The binder in this study covers a patch of helices and adjoining loops on an anti-sigma factor antagonist from Bacillota. The patch is largely nonpolar, with several small or polar residues among its leucines, isoleucines and aromatic rings, and acidic side chains in the loops. The binder is a nanobody, numbered sequentially along its chain. All structures and binding outcomes here come from computer prediction, not from measurement.

Target sequence: MENKIRISTFDNGLIIKISGELDSYKTLAYKTKIRKEMERSQPLYLIFDFKNLQFLDSAGIGLVLGRYNEVKNYGGEVGVIGLSSYAEKIVKISGLSSVIGIYKSLAQFKKEVEVKNG

Starting nanobody: QVQLQESGGGLVQPGGSLRLSCAASGSISSFSLTGWYRQDPGKGRELVALIPANGSTFYAGSVKGRFTISRDNAKNTVYLEMSSLKPEDTAVYYCNAVRISRRPPPPDFWGQGTQVTVSS

Computed backbone of the complex, before any changes:
């Protein structure tokens, strides 16, 4: 699977799709791309799509935490979709589930945002 | 099998400082995530601070700016520097470590906890 990042927009949010594997070099490059889009739009919601991420490790977790720290400065929220059962255990064991939203899909996230705003 | 032992807790006045240590019985360089949690009686454990091997640290909003997490791989120790302590910081503090590998399930390790009491 090719290593890449795709950032797209929805309503008040960004969706960050990461595929392949993360290492320290790619994490730095991805951080820069994400921060540029965040500065442009100041998204209320920042959604990481890890469906095609081969392995979630400390680099991936650190990337998410850094963006969480940044988005919280203006009251935004972070969510993650597409976690494998293994990655979901890591998120729960680490306590990150109390910090970020965990969703099964973008559709579930949008439904919950719609209910919250409706 | 790695064991974690917390130390450095105690009784301190509001505004005071403490440094908690979490000594590992083996190398911590293989741990992908290390962190500190705290627990009030009758409540679940709350994540206080988390330091991944790579990337940004996390601090709970209630401690940001007052607490600093760090790790020293040479000493196999994780620290929590606590300053400007408040009565609401009173809790048992636990160290946690997770080794993320490609072979599930990821092993995680907990210490037995150290009491921090902030009162005048």
């Amino acid at each position: 699977m090719e290593n890449k990042i795709r950032i797209s927009t929805f309503d008040n949010g960004l969706i960050i799709k990461i595929s392949g594997e993360l290492d320290s070099y790619k994490t730095l490059a991805y951080k820069t791309k994400i921060r540029k889009e965040m500065e442009r739009s100041q998204p209320l919601y920042l959604i990481f799509d890890f469906k095609n991420l081969q392995f979630l490790d400390s680099a991936g977790i650190g990337l998410v935490l850094g963006r969480y720290n940044e988005v919280k400065n203006y009251g935004g929220e972070v969510g993650v979709i597409g976690l494998s059962s293994y990655a979901e255990k890591i998120v729960k064991i680490s306590g990150l589930s109390s910090v970020i939203g965990i969703y099964k899909s973008l559709a579930q996230f949008k439904k919950e945002v719609e209910v919250k705003n409706g | 099998q790695v064991q974690l032992q917390e130390s450095g807790g105690g009784l301190v006045q509001p505004g005071g400082s403490l440094r908690l240590s979490c000594a590992a019985s083996g190398s911590i360089s293989s741990f992908s995530l290390t962190g500190w949690y705290r627990q009030d009686p009758g409540k679940g454990r709350e994540l206080v601070a988390l330091i991944p091997a790579n990337g940004s640290t996390f601090y709970a909003g209630s401690v940001k700016g007052r607490f600093t997490i760090s790790r020293d791989n040479a000493k196999n120790t994780v620290y929590l520097e606590m300053s400007s302590l408040k009565p609401e910081d009173t809790a048992v503090y636990y160290c946690n470590a997770v080794r993320i590998s490609r072979r599930p399930p990821p092993p995680d390790f907990w210490g037995q906890g150290t009491q921090v009491t902030v009162s005048s």

Each mutant is made from, and compared with, the best design so far, called the working design. Mutations are always in the nanobody, and the residues they touch belong to the target.

## Mutant 1: CDR1 and CDR3

Ser32 changes to Thr, Ile100 to Ala and Arg102 to Val. Ser32 grazes the target's Ser58, Ile100 rests against Phe55, Asp57 and Ile90, and Arg102 forms a salt bridge with Glu21 while touching Phe55.

The combination is predicted to impair binding severely and is dropped. No reliable pose emerges. Removing both nonpolar bulk and a charge pair is a plausible cause, though the mutations cannot be judged separately.

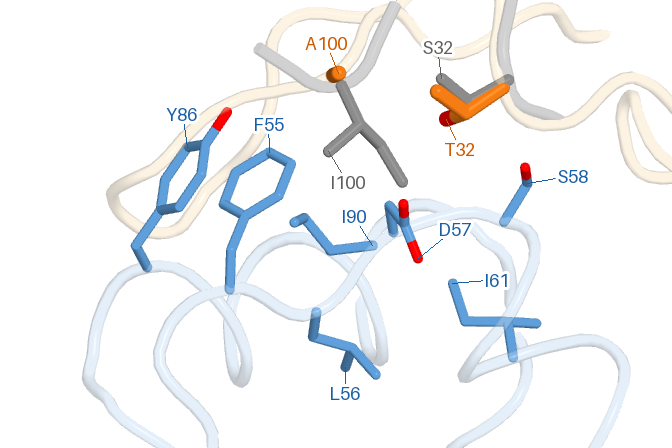
Ile100 to Ala and Ser32 to Thr, overlaid on the earlier pose near Phe55, Asp57, Ser58 and Ile90, with old side chains gray, new ones orange and target residues blue. These views use one predicted model apiece and draw its polar contacts as dashes; a bond that most other predictions lack is treated as absent in the text.

## Mutant 2: CDR2 and CDR3

The mutations are Pro52 to His, Asn54 to Tyr and Ser101 to Ile. Pro52 contacts the target's Leu65, Asn54 hydrogen bonds to Ser58 and touches Ala59, and the backbone of Ser101 bonds to Tyr86.

Predicted binding is greatly reduced, so the starting design stays. Again the pose is too uncertain to read. Three larger side chains may be more than the interface can accommodate.

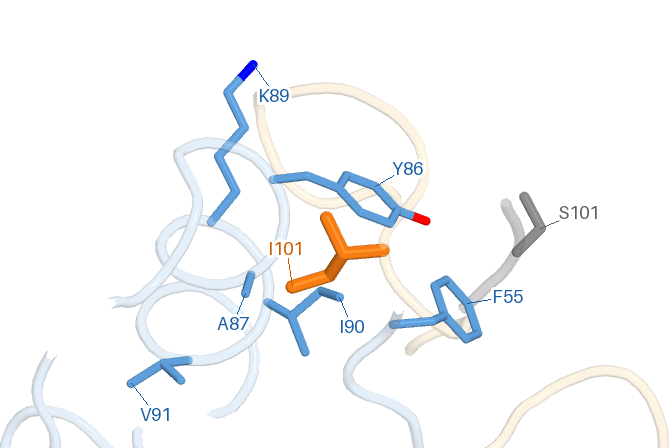
Ser101 to Ile, overlaid on the earlier pose near the target's Phe55, Tyr86 and Ile90.

## Mutant 3: positions 52 and 53

In CDR2, Pro52 becomes Leu and Ala53 becomes Asp. The proline lies against the target's Leu65, and the alanine only brushes Ser58.

This pair is predicted to improve binding, and both enter the working design. Asp53 hydrogen bonds to Ser58, while Leu52 lightly touches Ser58 and Gly62. Elsewhere, the nanobody's Phe58 gains contact with Asn69, and its Leu47 and Leu50 lose their packing. The new hydrogen bond may help, but so may the broader shift.

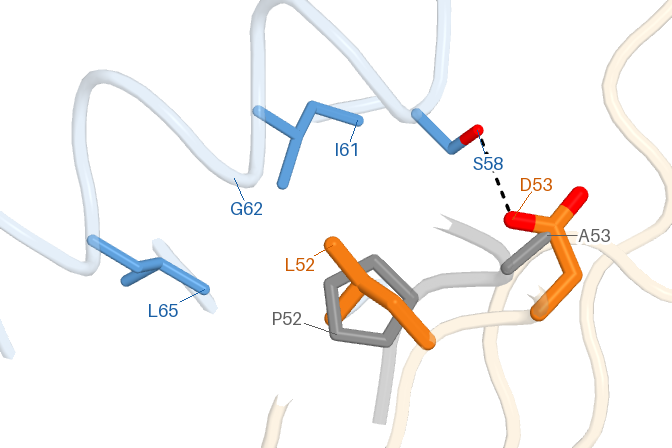
Pro52 to Leu and Ala53 to Asp beside the target's Ser58, Ile61, Gly62 and Leu65.

## Mutant 4: position 53

Asp53, hydrogen bonded to the target's Ser58, changes to Tyr.

The mutant is predicted to bind worse, and Asp53 stays. Tyrosine makes only glancing contact with Ser58, so the ring apparently gives up a polar interaction without finding a surface to lie on.

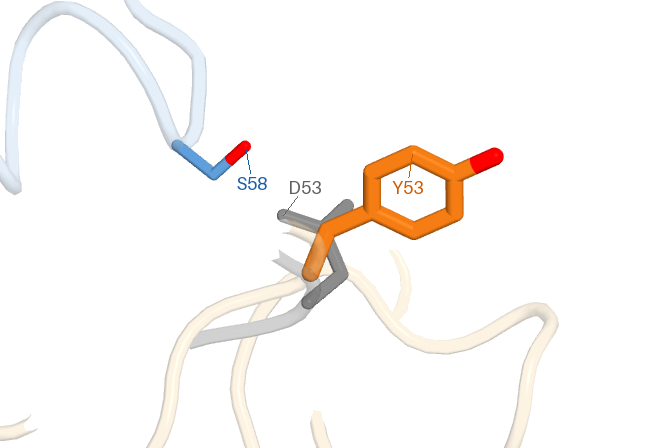
Asp53 to Tyr next to the target's Ser58.

## Mutant 5: positions 96 and 103

CDR3 receives Asn96 to Leu and Arg103 to Val. Asn96 skims the target's Ile93 and Ser94, and Arg103 skims Tyr86.

The pair is predicted to be neutral and is not adopted. Leu96 keeps the same faint contacts, and Val103 has no consistent partner. Both positions seem too peripheral for added hydrophobicity to pay.

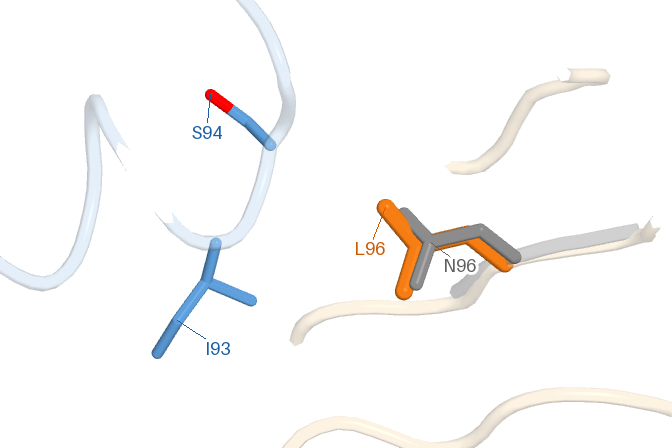
Asn96 to Leu near the target's Ile93 and Ser94.

## Mutant 6: positions 57, 58 and 101

Here Thr57 changes to Val, Phe58 to Tyr and Ser101 to Gly. Thr57 grazes the target's Asn69, Phe58 lies across Gly62, Leu65, Gly66 and Asn69, and Ser101 bonds through its backbone to Tyr86.

Together they are predicted to be deleterious, and none is kept. Val57 and Gly101 preserve the old contacts. Tyr58 hydrogen bonds to the backbone of Gly62 but packs only against Leu65. That may be a poor trade, although a more flexible CDR3 could also contribute.

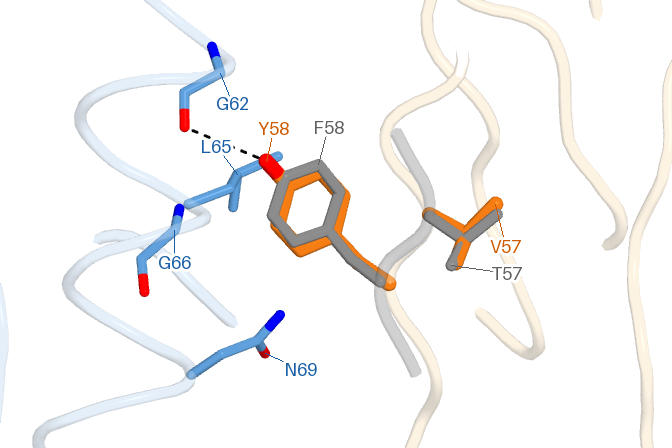
Phe58 to Tyr and Thr57 to Val along the target's Gly62, Leu65, Gly66 and Asn69.

## Mutant 7: position 107

Pro107, a CDR3 residue with no lasting target contact, becomes Ala.

The mutation is predicted to be beneficial and joins the working design. Ala107 just reaches the target's Ile93, while framework Tyr37 loses its interactions with Ser94 and Gly95. These contacts do not explain the gain; perhaps the loop settles more easily without this proline.

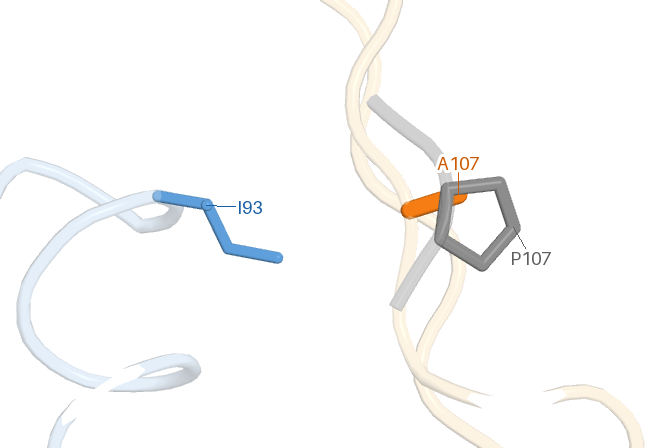
Pro107 to Ala near the target's Ile93.

## Mutant 8: positions 58, 96 and 98

This mutant combines Phe58 to Val, Asn96 to Val and Val98 to Gln. Phe58 now covers the target's Leu65, Tyr68, Asn69 and Val99. Val98 presses on Ile93, which Asn96 brushes.

It is predicted to bind much worse and is set aside. Val58 retains only Leu65, Val96 makes no stable contact, and Gln98 lies against Ser94 instead of Ile93. Hydrogen bonds to the target's Ser58 and Tyr86 also vanish. Losing nonpolar packing at two sites probably loosens the whole interface.

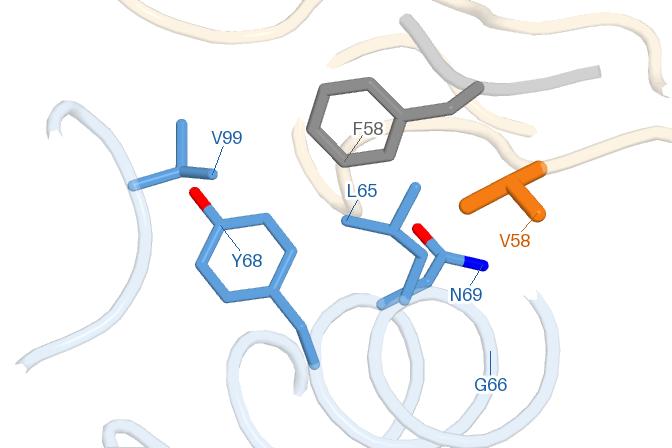
Phe58 to Val facing the target's Leu65, Tyr68, Asn69 and Val99.

## Mutant 9: position 52

Leu52, which by now rests on the target's Ser58, changes to Asn.

Predicted binding is reduced, so the leucine remains. Asn52 hardly reaches Ser58 and forms no hydrogen bond with it. Since the two side chains are similar in size, the site seems to prefer a nonpolar one.

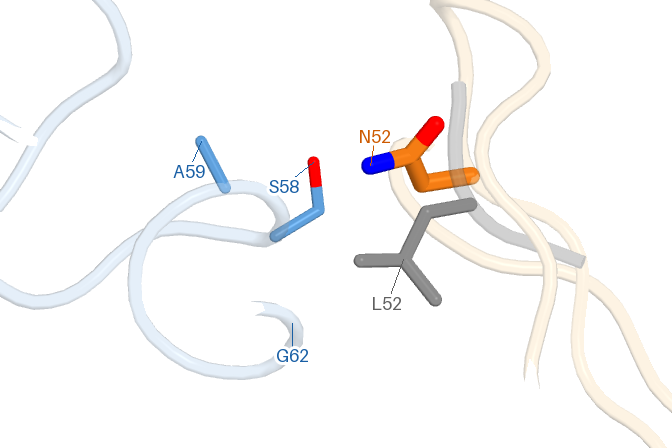
Leu52 to Asn near the target's Ser58, Ala59 and Gly62.

## Mutant 10: positions 33, 52 and 104

The mutations are Leu33 to Ile, Leu52 to Phe and Pro104 to Glu. Leu33 contacts the target's Ile61 and Ser94, Leu52 contacts Ser58, and Pro104 has no regular partner.

The set is predicted to be helpful, and all three are carried forward. Phe52 spreads over Ser58, Ile61, Gly62 and Leu65, Ile33 meets Ser58 and Ser94, and Glu104 stays unengaged. The nanobody's Arg102 adds a salt bridge to Asp23, Leu47 reaches Ser98 and Pro106 reaches Lys89, though Asp53 and Ser101 lose their hydrogen bonds.

Glycine leaves room on a helix surface for a flat ring, which makes Phe52 an appealing explanation, but this mutant does not isolate it.

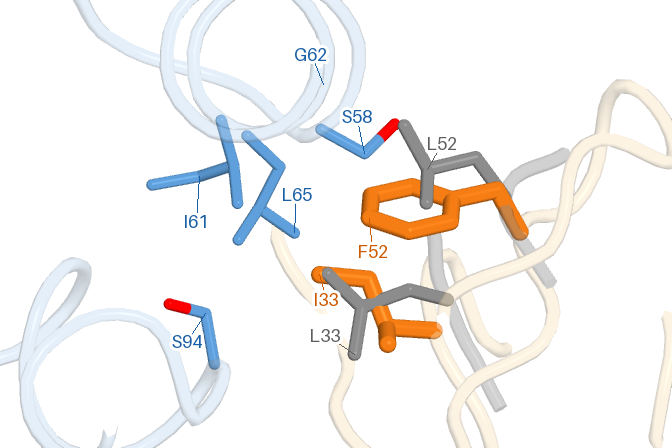
Leu52 to Phe and Leu33 to Ile against the target's Ser58, Ile61, Gly62, Leu65 and Ser94.

## Mutant 11: position 50

Leu50 in CDR2, in light contact with the target's Leu65 and Ser94, becomes Val.

This is predicted to impair binding and is not kept. Val50 no longer touches the target consistently, and the nanobody's Leu47 moves from Ser98 to Gly95. Leucine may fill space that helps seat its neighbors.

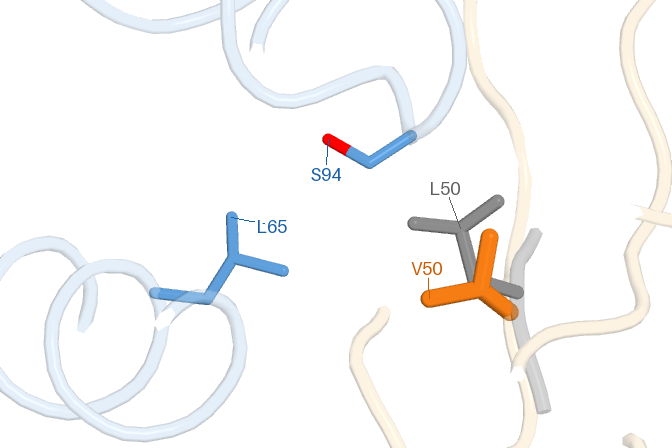
Leu50 to Val near the target's Leu65 and Ser94.

## Mutant 12: positions 50 and 53

Leu50 changes to Trp and Asp53 to Tyr. Leu50 grazes the target's Leu65 and Ser94, and Asp53 now only grazes Ser58.

The pair is predicted to be very harmful and is discarded. Trp50 reaches Leu65, Gly95 and Val99, while Tyr53 stays marginal. However, the nanobody's Ile33, Leu47 and Phe52 lose contact with Ser58, Ser98 and Gly62, respectively. Tryptophan may wedge the surfaces apart, though Tyr53 was already unfavorable alone.

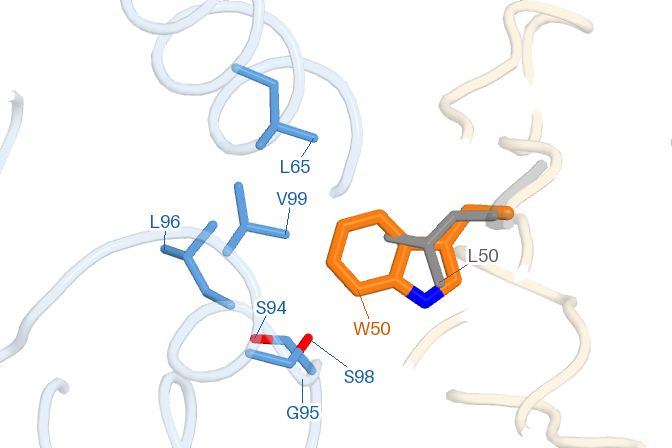
Leu50 to Trp among the target's Leu65, Ser94, Gly95 and Val99.

## Mutant 13: position 58

The nanobody's Phe58, spanning the target's Leu65, Tyr68, Asn69 and Val99, changes to Ala.

Predicted binding is sharply reduced, and Phe58 is retained. Alanine touches only Leu65, and the nanobody's Leu47 leaves Ser98. This single mutation suggests that the ring is an anchor, consistent with the earlier mutants carrying Val or Tyr here.

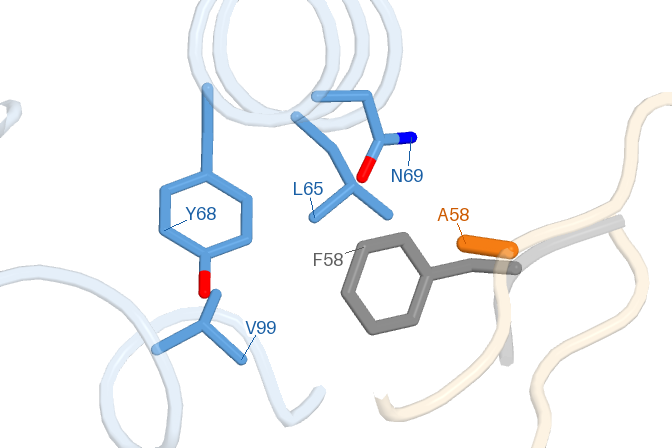
Phe58 to Ala facing the target's Leu65, Tyr68, Asn69 and Val99.

## Mutant 14: position 102

Arg102 becomes Asn. The arginine pairs with the target's Glu21 and Asp23 and leans on Phe55.

The change is predicted to be deleterious, so Arg102 stays. Asn102 keeps the Phe55 contact but neither salt bridge, suggesting that these acidic residues reward a long, positively charged side chain.

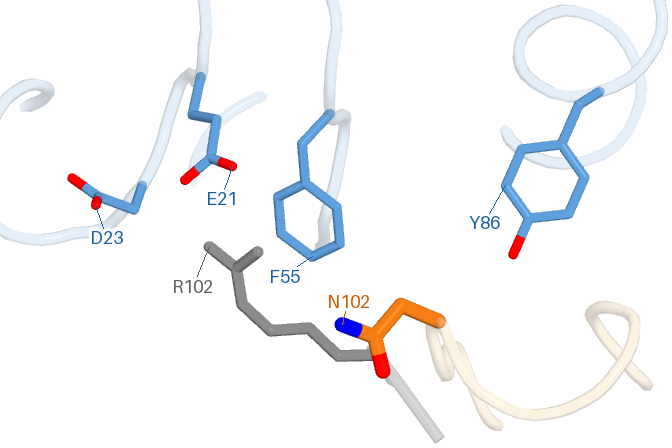
Arg102 to Asn near the target's Glu21, Asp23 and Phe55.

## Mutant 15: positions 52, 100 and 106

Phe52 changes to Leu, Ile100 to Val and Pro106 to Phe. Phe52 covers the target's Ser58, Ile61, Gly62 and Leu65. Ile100 touches Asp57 and Ile90, and Pro106 touches Lys89 and Ile90.

The mutant is predicted to bind far worse and is rejected. Val100 keeps its partners and Phe106 adds Ile93, but Leu52 merely skims Ser58 and Gly62. Restored hydrogen bonds from the nanobody's Tyr37 and Asp53 do not compensate. Losing the ring at 52 is a likely contributor, possibly alongside an altered CDR3 shape.

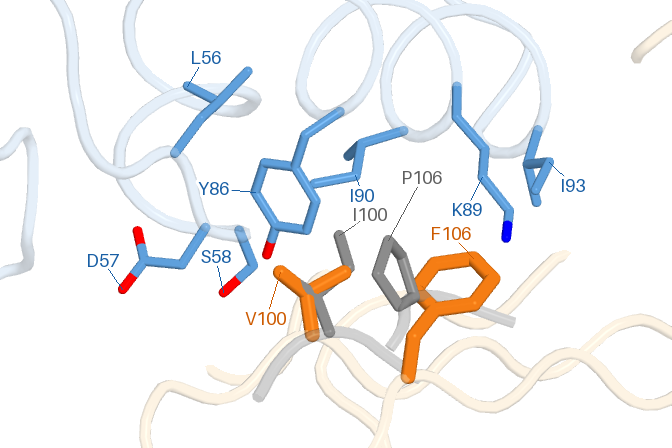
Ile100 to Val and Pro106 to Phe near the target's Asp57, Lys89, Ile90 and Ile93.

## Mutant 16: position 96

Asn96, which brushes the target's Ile93, changes to Asp.

Predicted binding is essentially unchanged, and the working design keeps Asn. Asp96 makes the same slight contact. As with leucine earlier, the chemistry here seems to matter little.

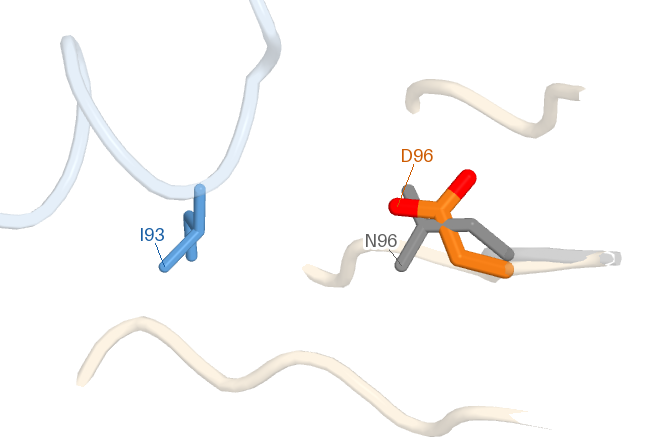
Asn96 to Asp near the target's Ile93.

## Mutant 17: positions 31, 33 and 53

The mutations are Phe31 to Leu, Ile33 to Asn and Asp53 to Ser. Phe31 has no persistent target contact, Ile33 sits against Ser58 and Ser94, and Asp53 grazes Ser58.

The combination is predicted to impair binding strongly and is dropped. Asn33 touches Ser94 and bonds to its backbone, Ser53 bonds to Ser58, and Leu31 stays clear. Packing is lost between position 33 and Ser58, and between the nanobody's Pro106 and Lys89. New hydrogen bonds may not repay that loss, and Phe31 might also support the shape of CDR1.

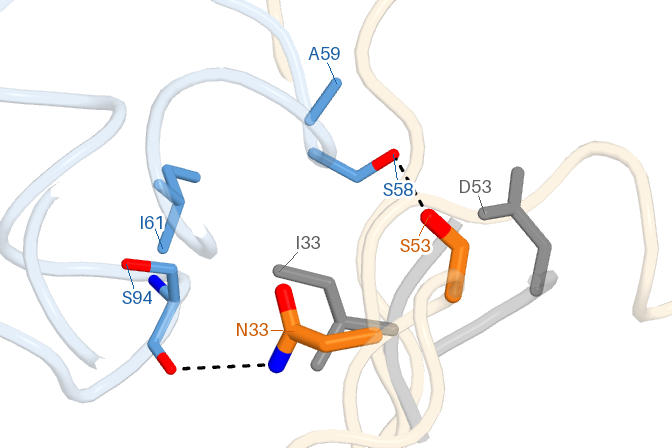
Ile33 to Asn and Asp53 to Ser near the target's Ser58, Ile61 and Ser94.

## What the target wants

The best design overall is mutant 10, which differs from the start by Leu33 to Ile, Pro52 to Phe, Ala53 to Asp, Pro104 to Glu and Pro107 to Ala. It has a confidently modelled interface and is predicted to bind far better than the starting nanobody.

Final nanobody: QVQLQESGGGLVQPGGSLRLSCAASGSISSFSITGWYRQDPGKGRELVALIFDNGSTFYAGSVKGRFTISRDNAKNTVYLEMSSLKPEDTAVYYCNAVRISRREPPADFWGQGTQVTVSS

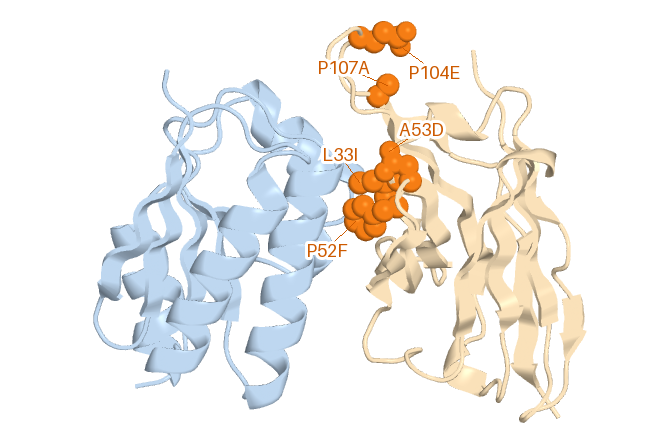
The final complex, with the target pale blue, the nanobody pale orange and side chains that differ from the start as orange spheres.

The predictions favor two phenylalanines in CDR2: Phe58 over the target's Leu65, Tyr68, Asn69 and Val99, and Phe52 over Ser58, Ile61, Gly62 and Leu65. They also favor the long, positive Arg102 beside the target's Glu21 and Asp23. Support for Phe58 and Arg102 comes from single mutations, while that for Phe52 comes from combinations.

Around these, the favored design places the nonpolar Ile33 against Ser58 and Ser94, and Val98, Ile100 and Pro106 around the target's Ile90 and Ile93. In the nanobody, position 50 does best with the medium-sized Leu, position 107 prefers Ala to Pro, and position 96 tolerates Leu or Asp.

The predictions argue against shrinking either ring, removing the charge at 102, placing Asn at 52 or Tyr at 53, and trading broad packing for isolated hydrogen bonds.